Mutating a minibinder against a histidine kinase domain

A glycine, with no side chain to cover its backbone, lay amid the helical binding site of the target, a signal transduction histidine kinase dimerisation/phosphoacceptor domain-containing protein from Salegentibacter salinarum. All structures and binding outcomes described here were computed, and none was measured.

The target sequence was: MIVRDKNGSPIRSVGSALYVTTSRQQIKKIRKQNKKLREIAWMQSHLVRAPLTSIMGLIYLAKETDKNEESFEEILDMLSESAEELDKIILDIAHKTEKLQIKSPRN

The starting binder, of 75 residues, was: SPDEFVEKNKRRRIRIFVRRYRKAKAKGDDEAAEEIFEKAVKNIAKGDKLMNPDLKDPEAVREAAREEVEEALAQ

Predicted starting complex, target first:
Amino acid sequence: MIVRDKNGSPIRSVGSALYVTTSRQQIKKIRKQNKKLREIAWMQSHLVRAPLTSIMGLIYLAKETDKNEESFEEILDMLSESAEELDKIILDIAHKTEKLQIKSPRN
Amino acid sequence: SPDEFVEKNKRRRIRIFVRRYRKAKAKGDDEAAEEIFEKAVKNIAKGDKLMNPDLKDPEAVREAAREEVEEALAQ
């Protein structure tokens, strides 16, 4: 069935159908990539939560600790260890992101 | 692993609280010891809530933290 405008000229519907199919494929690919990126982001957020939770617990403990008490230095050492763990996780995240970029060449 | 790091850190925080509790008990200050115990439970429960906010009932998290501190004191 040919759809015509007010002047009787045919409107090309075949080209419109091909364009819509190509656009759906591009949108579907972008949505799949966005879903994967969100899953990676969620996983990385979970990994960061562990040392962050430890740091928060140590800060609460330090606030209740006299700086002259023996455990104050122990708490500071534990904070340093937790910050180092967070740094390690951040570096691992950057490494994983670099590998994804290498495998997906850019034009 | 992140889970092992969290558990190690939690045990070390509990040890600090247990040491303070025992010092207060050795001085005969039962009120201070009880206060330290409740602070320990609060600290551990807060950490556990931050780690798993969607997985546990807040009351269950606090009770689990209490049991951990009590077990450490019994050692």

That glycine was the target's G57. Near it lay the nonpolar L58, L61, I75 and M78, bordered by glutamates including E64, E69, E74 and E81. The binder laid its first helix along this surface, while its second helix met the target from A50 to Y60.

The first design carried I16H in the binder's first helix, where the isoleucine had rested against the target's L61, E74 and I75. With this mutation, the binder's predicted hold on the target loosened greatly, and the starting design was kept. The binder could no longer be placed reliably, so there were no new contacts to read. A polar ring was probably a poor substitute for a hydrocarbon side chain between a leucine and an isoleucine.

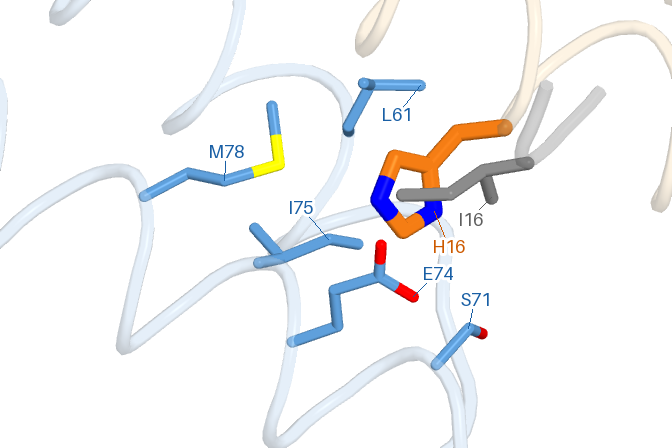
Binder mutation I16H, with the old side chain in gray, the new one in orange, and target residues L61, S71, E74, I75 and M78 in blue. Throughout, dashed lines are the polar contacts of just the one model drawn; the text goes by what most predictions agree on, which may be fewer bonds.

Farther along that helix, R20K replaced an arginine that lay against the target's T65, hydrogen-bonded to T65 and S71, and formed a salt bridge with E69. The predicted binding outlook was positive, and this became the best design so far. Lysine kept the T65 and E69 contacts and traded S71 for a hydrogen bond to the backbone of target E64, while binder M51 gained contact with target R49. The smaller charged tip may have fitted this loop of the target more comfortably.

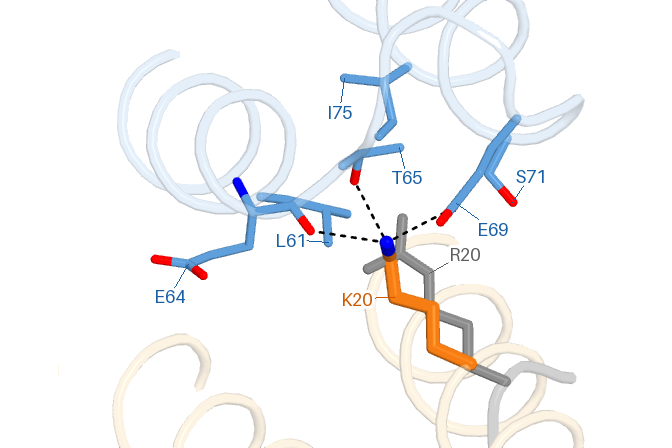
R20K beside target residues L61, E64, T65, E69, S71 and I75.

With K20 in place, R13F changed a first-helix arginine that stretched across the target's G57, L58 and L61. The mutant was predicted to be affinity-reducing and was dropped. Phenylalanine covered G57 and L61 but missed L58, and binder N43 lost its hydrogen bond to the G57 backbone. Despite added contacts from binder F5 and N9, a rigid ring seemed to follow this surface less well than a long, flexible chain.

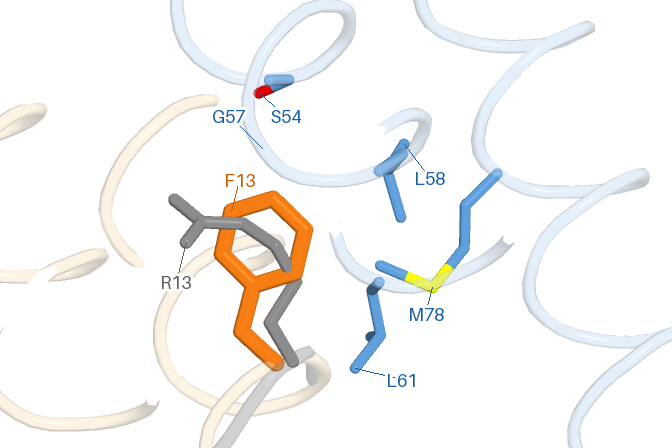
R13F with target residues S54, G57, L58, L61 and M78.

Next door, R12I replaced an arginine that touched the target's M78 and paired with E81. There was reason to expect weaker binding, so arginine stayed. Isoleucine still met M78 but could not form the salt bridge, a plausible cause of the decline. New bridges from binder K8 to target E81 and binder R15 to target E74 apparently did not compensate.

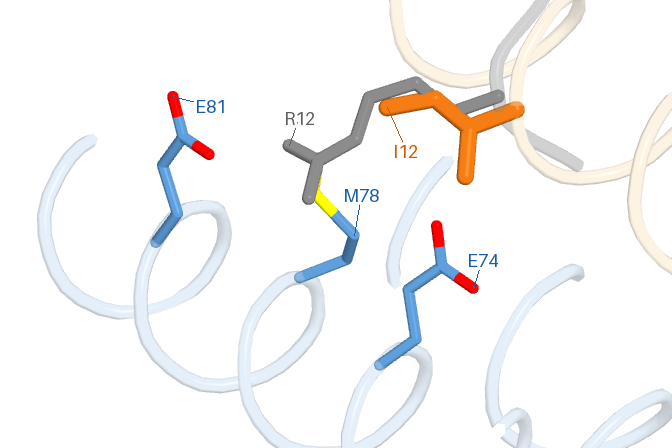
R12I near target residues E74, M78 and E81.

R13H returned to the binder arginine lying over the target's G57, L58 and L61. Modelled binding weakened, and the mutation was set aside. Like phenylalanine, histidine retained G57 and L61 but not L58. Because a polar and a nonpolar ring lost the same contact, reach or shape was a likelier explanation than polarity.

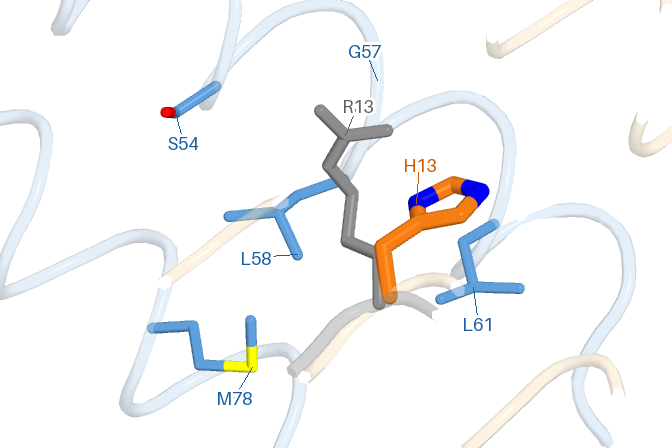
R13H against target residues S54, G57, L58, L61 and M78.

One turn earlier in the helix, N9L replaced an asparagine that touched the target's S54 and hydrogen-bonded to S82. The binder's computed hold was essentially unchanged, and the best design so far still carried only R20K. Leucine kept S54, reached target M78 and gave up the hydrogen bond, while binder K8 paired with target E81. The gains and the loss may have roughly cancelled.

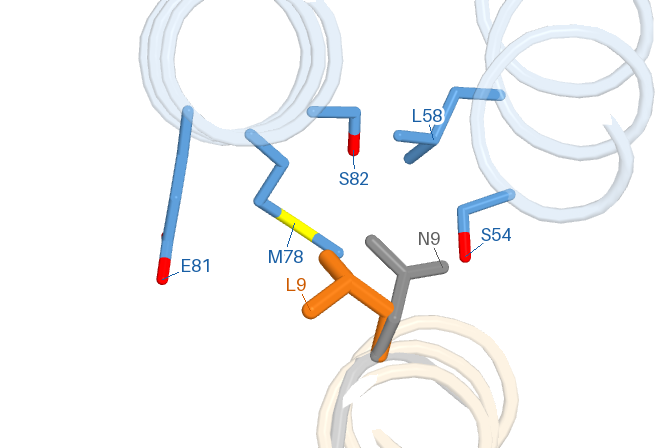
N9L among target residues S54, L58, M78, E81 and S82.

The next design combined R13S with M51S in the second helix. The arginine had covered the target's G57, L58 and L61, and the methionine its R49, A50 and T53. The predicted outlook was negative, and neither was kept. S13 only grazed target L58, L61 and M78, and S51 only grazed R49 and T53. Shortening the side chains probably left gaps, though the cost could not be divided between them.

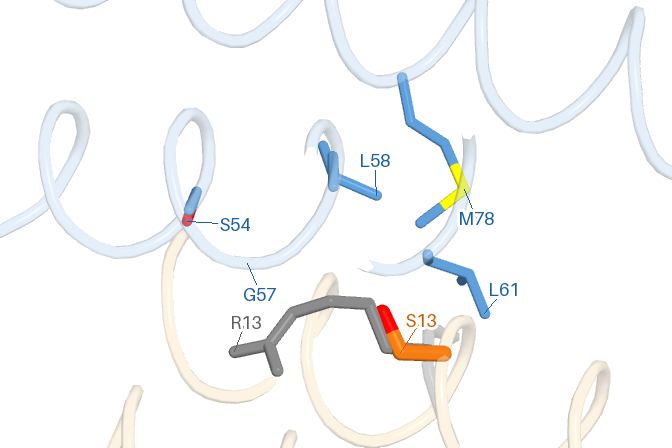
R13S with target residues S54, G57, L58, L61 and M78.

In a binder loop, P53W replaced a proline that leaned on the target's R49. The prediction classed this mutant as affinity-reducing, so proline remained. Tryptophan also leaned on R49, and the contacts did not explain the decline. Proline's restricted backbone may have helped to shape the loop.

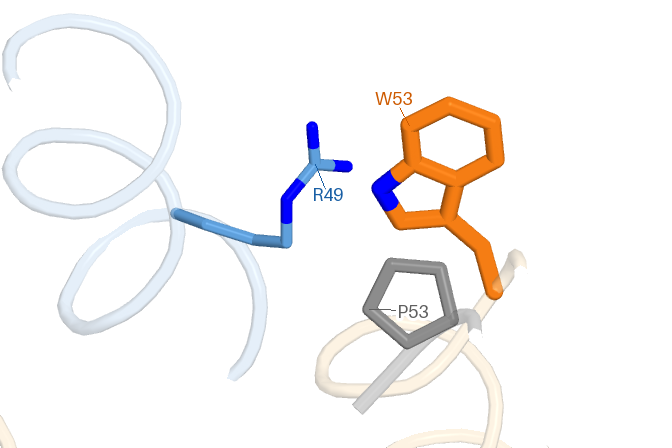
P53W beside target residue R49.

N9Y revisited the first-helix asparagine that met the target's S54 and hydrogen-bonded to S82. There was reason to expect stronger binding, and N9Y joined R20K in the best design so far. Tyrosine lay against target S54 and M78 and hydrogen-bonded to E81. Binder P2 also gained contact with target H46, and binder F5 with target A50. Leucine had reached M78 without a net benefit, so the advantage probably came from pairing a broad ring with a hydroxyl that could reach the glutamate.

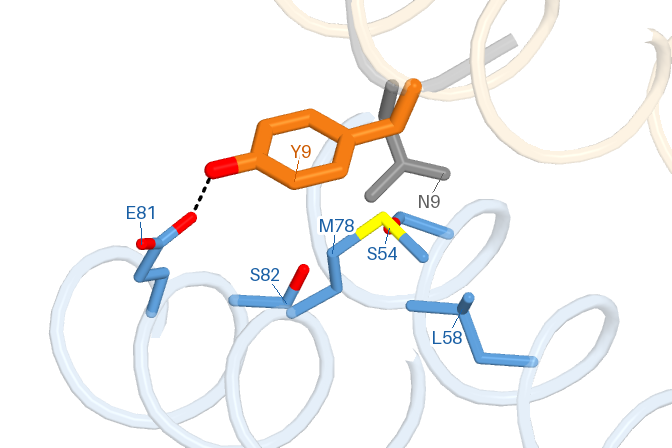
N9Y among target residues S54, L58, M78, E81 and S82.

V6A and F17Y were then made together in the first helix. The valine had touched the target's A50, and the phenylalanine its Y60 and L61. Predicted binding improved, and both entered the best design so far. Alanine still met A50, while tyrosine kept L61, left Y60 and hydrogen-bonded to target E64. Binder K20 and K39 lost their polar links to E64, and binder N43 lost contact with Y60. The new hydroxyl bond was a plausible source of the gain, but neither mutation was tested alone.

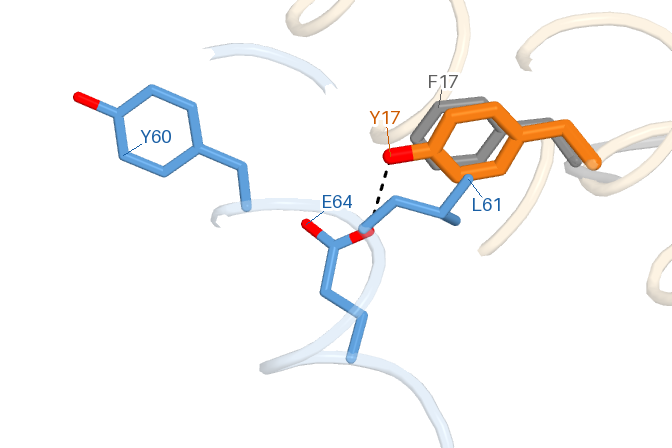
F17Y with target residues Y60, L61 and E64.

N52Q lengthened a binder loop residue that only brushed the target's H46. The modelled hold stayed about the same, and the mutation was not adopted. Glutamine found no lasting partner, and binder M51 lost its contact with H46. This position probably contributed little to the interface.

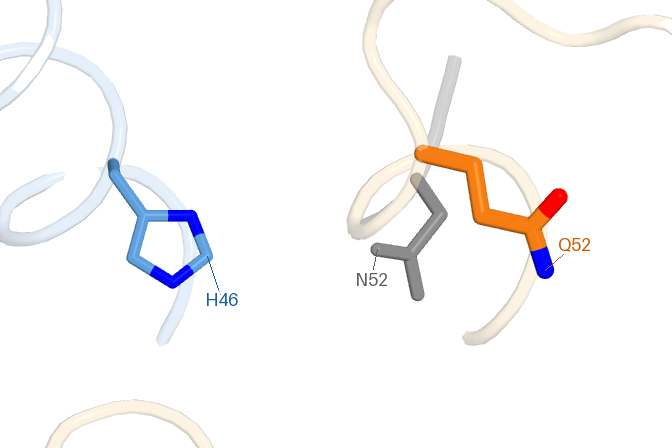
N52Q near target residue H46.

In the second helix, K39N and K46Y replaced one lysine resting on the target's E64 and another that scarcely reached Y60. The predicted outlook was neutral, so both lysines stayed. Asparagine kept the E64 contact, and tyrosine settled against target M56 and Y60. Binder K20 regained its bond to the E64 backbone, and binder N43 pressed against target G57. These added contacts did not translate into a predicted gain.

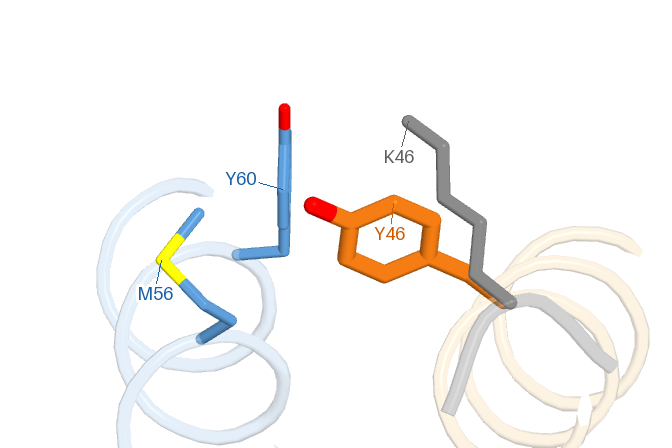
K46Y beside target residues M56 and Y60.

K39N was next made alone, again replacing the lysine against the target's E64. It was computed to be affinity-neutral and was not retained. Asparagine touched E64, and the same contacts from binder K20 and N43 appeared, so they had not required the tyrosine. A positive charge at position 39 seemed dispensable.

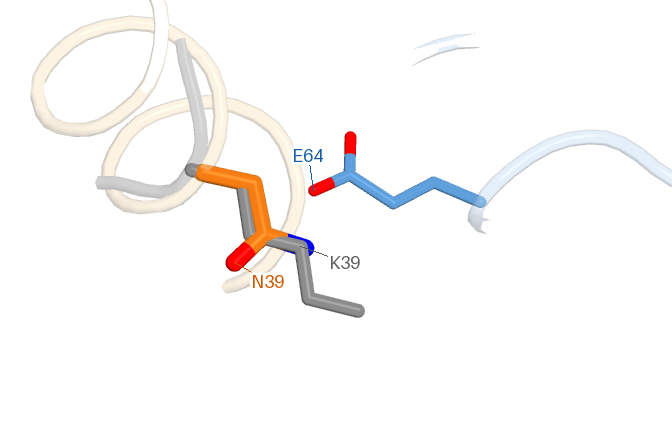
K39N next to target residue E64.

K46L changed the other lysine, the one skimming the target's Y60. There was reason to expect neither stronger nor weaker binding, and the best design so far stood. Leucine made fuller contact with Y60, and binder N43 again pressed on target G57. As with tyrosine, covering more of this edge of the site appeared to be worth little.

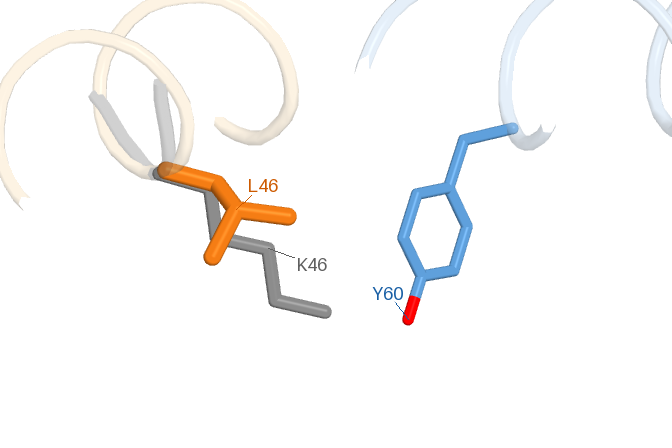
K46L against target residue Y60.

Back in the first helix, R12H was paired with R19K. By now binder R12 touched only the target's M78, while R19 hydrogen-bonded to its S71 and formed a salt bridge with E74. Predicted binding held steady, and the pair was not carried forward. Histidine kept M78, and lysine turned to target E70. Binder R15 took up the bridge to E74, binder I16 lost touch with that glutamate, and K20 bonded to the target's E64 backbone. Unlike R12I earlier, R12H had no E81 bridge to lose, which may explain the tolerance.

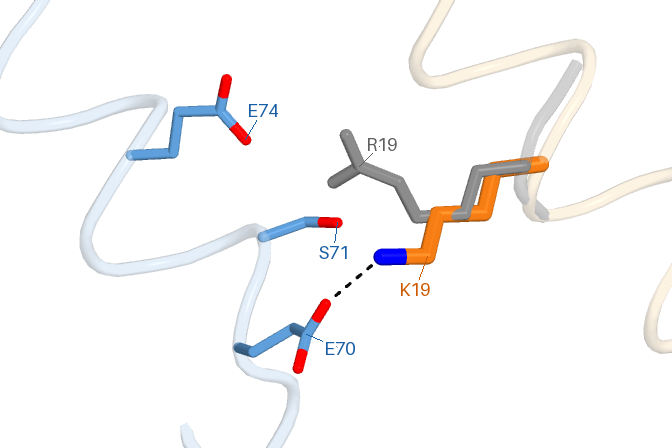
R19K with target residues E70, S71 and E74.

R19Y put an aromatic ring in place of the same arginine, the partner of target S71 and E74. The binder's predicted hold was about the same, and arginine was kept. Tyrosine made no persistent contact, and binder I16 again lost E74, but binder R15 once more paired with it. A neighboring arginine could apparently stand in for R19.

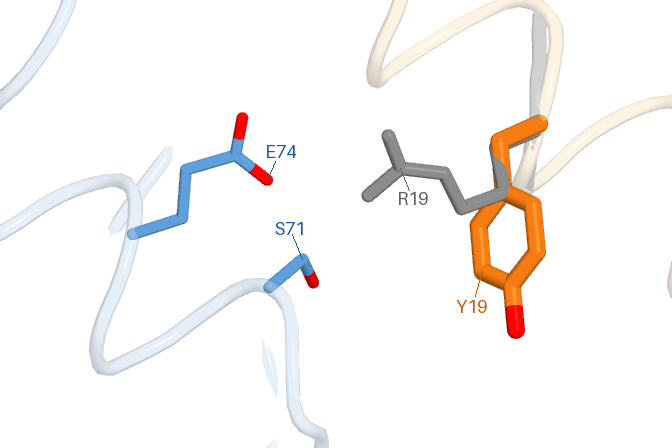
R19Y near target residues S71 and E74.

R13H was then combined with N43T in the second helix. The arginine had spanned the target's G57, L58 and L61, and the asparagine had hydrogen-bonded to the G57 backbone. The predicted outlook was strongly negative, and both were discarded. Histidine touched G57 and bonded to its backbone but reached neither leucine, while threonine lay against target Y60. Binder Y17 lost its bond to target E64, which paired with binder K39, and binder L50 left target T53. R13H alone had cost less, hinting that N43T added to the damage, though that comparison involved an earlier design.

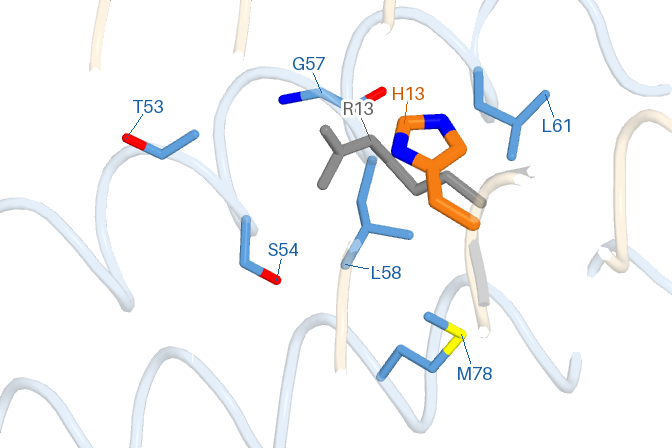
R13H with target residues T53, S54, G57, L58, L61 and M78.

A6V and I16K together changed the first-helix alanine on the target's A50 and the isoleucine against its L61, E74 and I75. The mutant was predicted to be strongly affinity-reducing and was not kept. Valine still touched A50, and lysine lay along L61, I75 and M78 and paired with E74. Binder K46 gained target Y60, but binder R19 lost its bond to S71 and K20 its close fit against T65. Since valine had been tolerated earlier, a charge among nonpolar residues was the likelier cause, although I16K was not isolated.

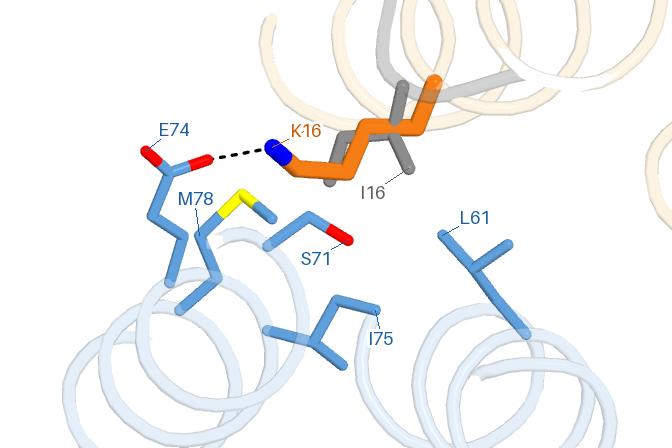
I16K among target residues L61, S71, E74, I75 and M78.

The best design overall carried V6A, N9Y, F17Y and R20K. It was predicted to bind far better than the start, with a confidently modelled interface.

Its sequence was: SPDEFAEKYKRRRIRIYVRKYRKAKAKGDDEAAEEIFEKAVKNIAKGDKLMNPDLKDPEAVREAAREEVEEALAQ

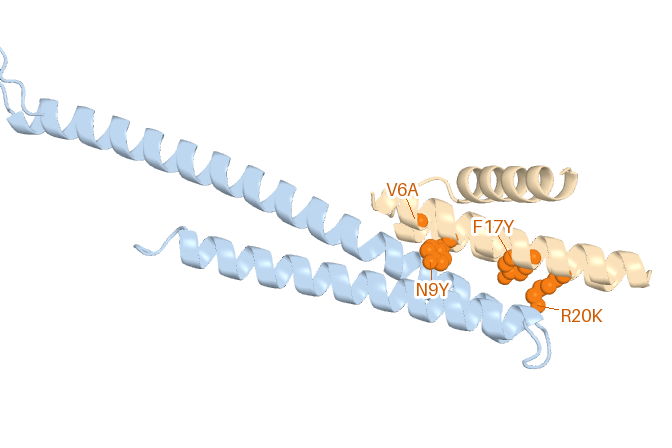
The whole final complex, with the target in pale blue, the binder in pale orange, and the side chains that differ from the start as orange spheres.

Against this target, the predictions favored a first helix that covered the nonpolar patch closely, with isoleucine at binder position 16 against target L61 and I75, and a long arginine at 13 reaching across G57 to L58 and L61. Around that patch they favored polar ends for the target's glutamates: tyrosine at 9 for E81, lysine at 20 for E69 and its loop, and tyrosine at 17 for E64, the last tested only alongside alanine at 6. From the second helix, the favored design kept N43 on the backbone of target G57, with L50 and M51 supplying nonpolar contact.

The changes tried at binder positions 19, 39, 46 and 52 made little predicted difference. The predictions argued against polar or charged residues at 16, rings or short side chains at 13, tryptophan in place of the loop proline at 53, and removing the arginine at 12 while it was paired with the target's E81.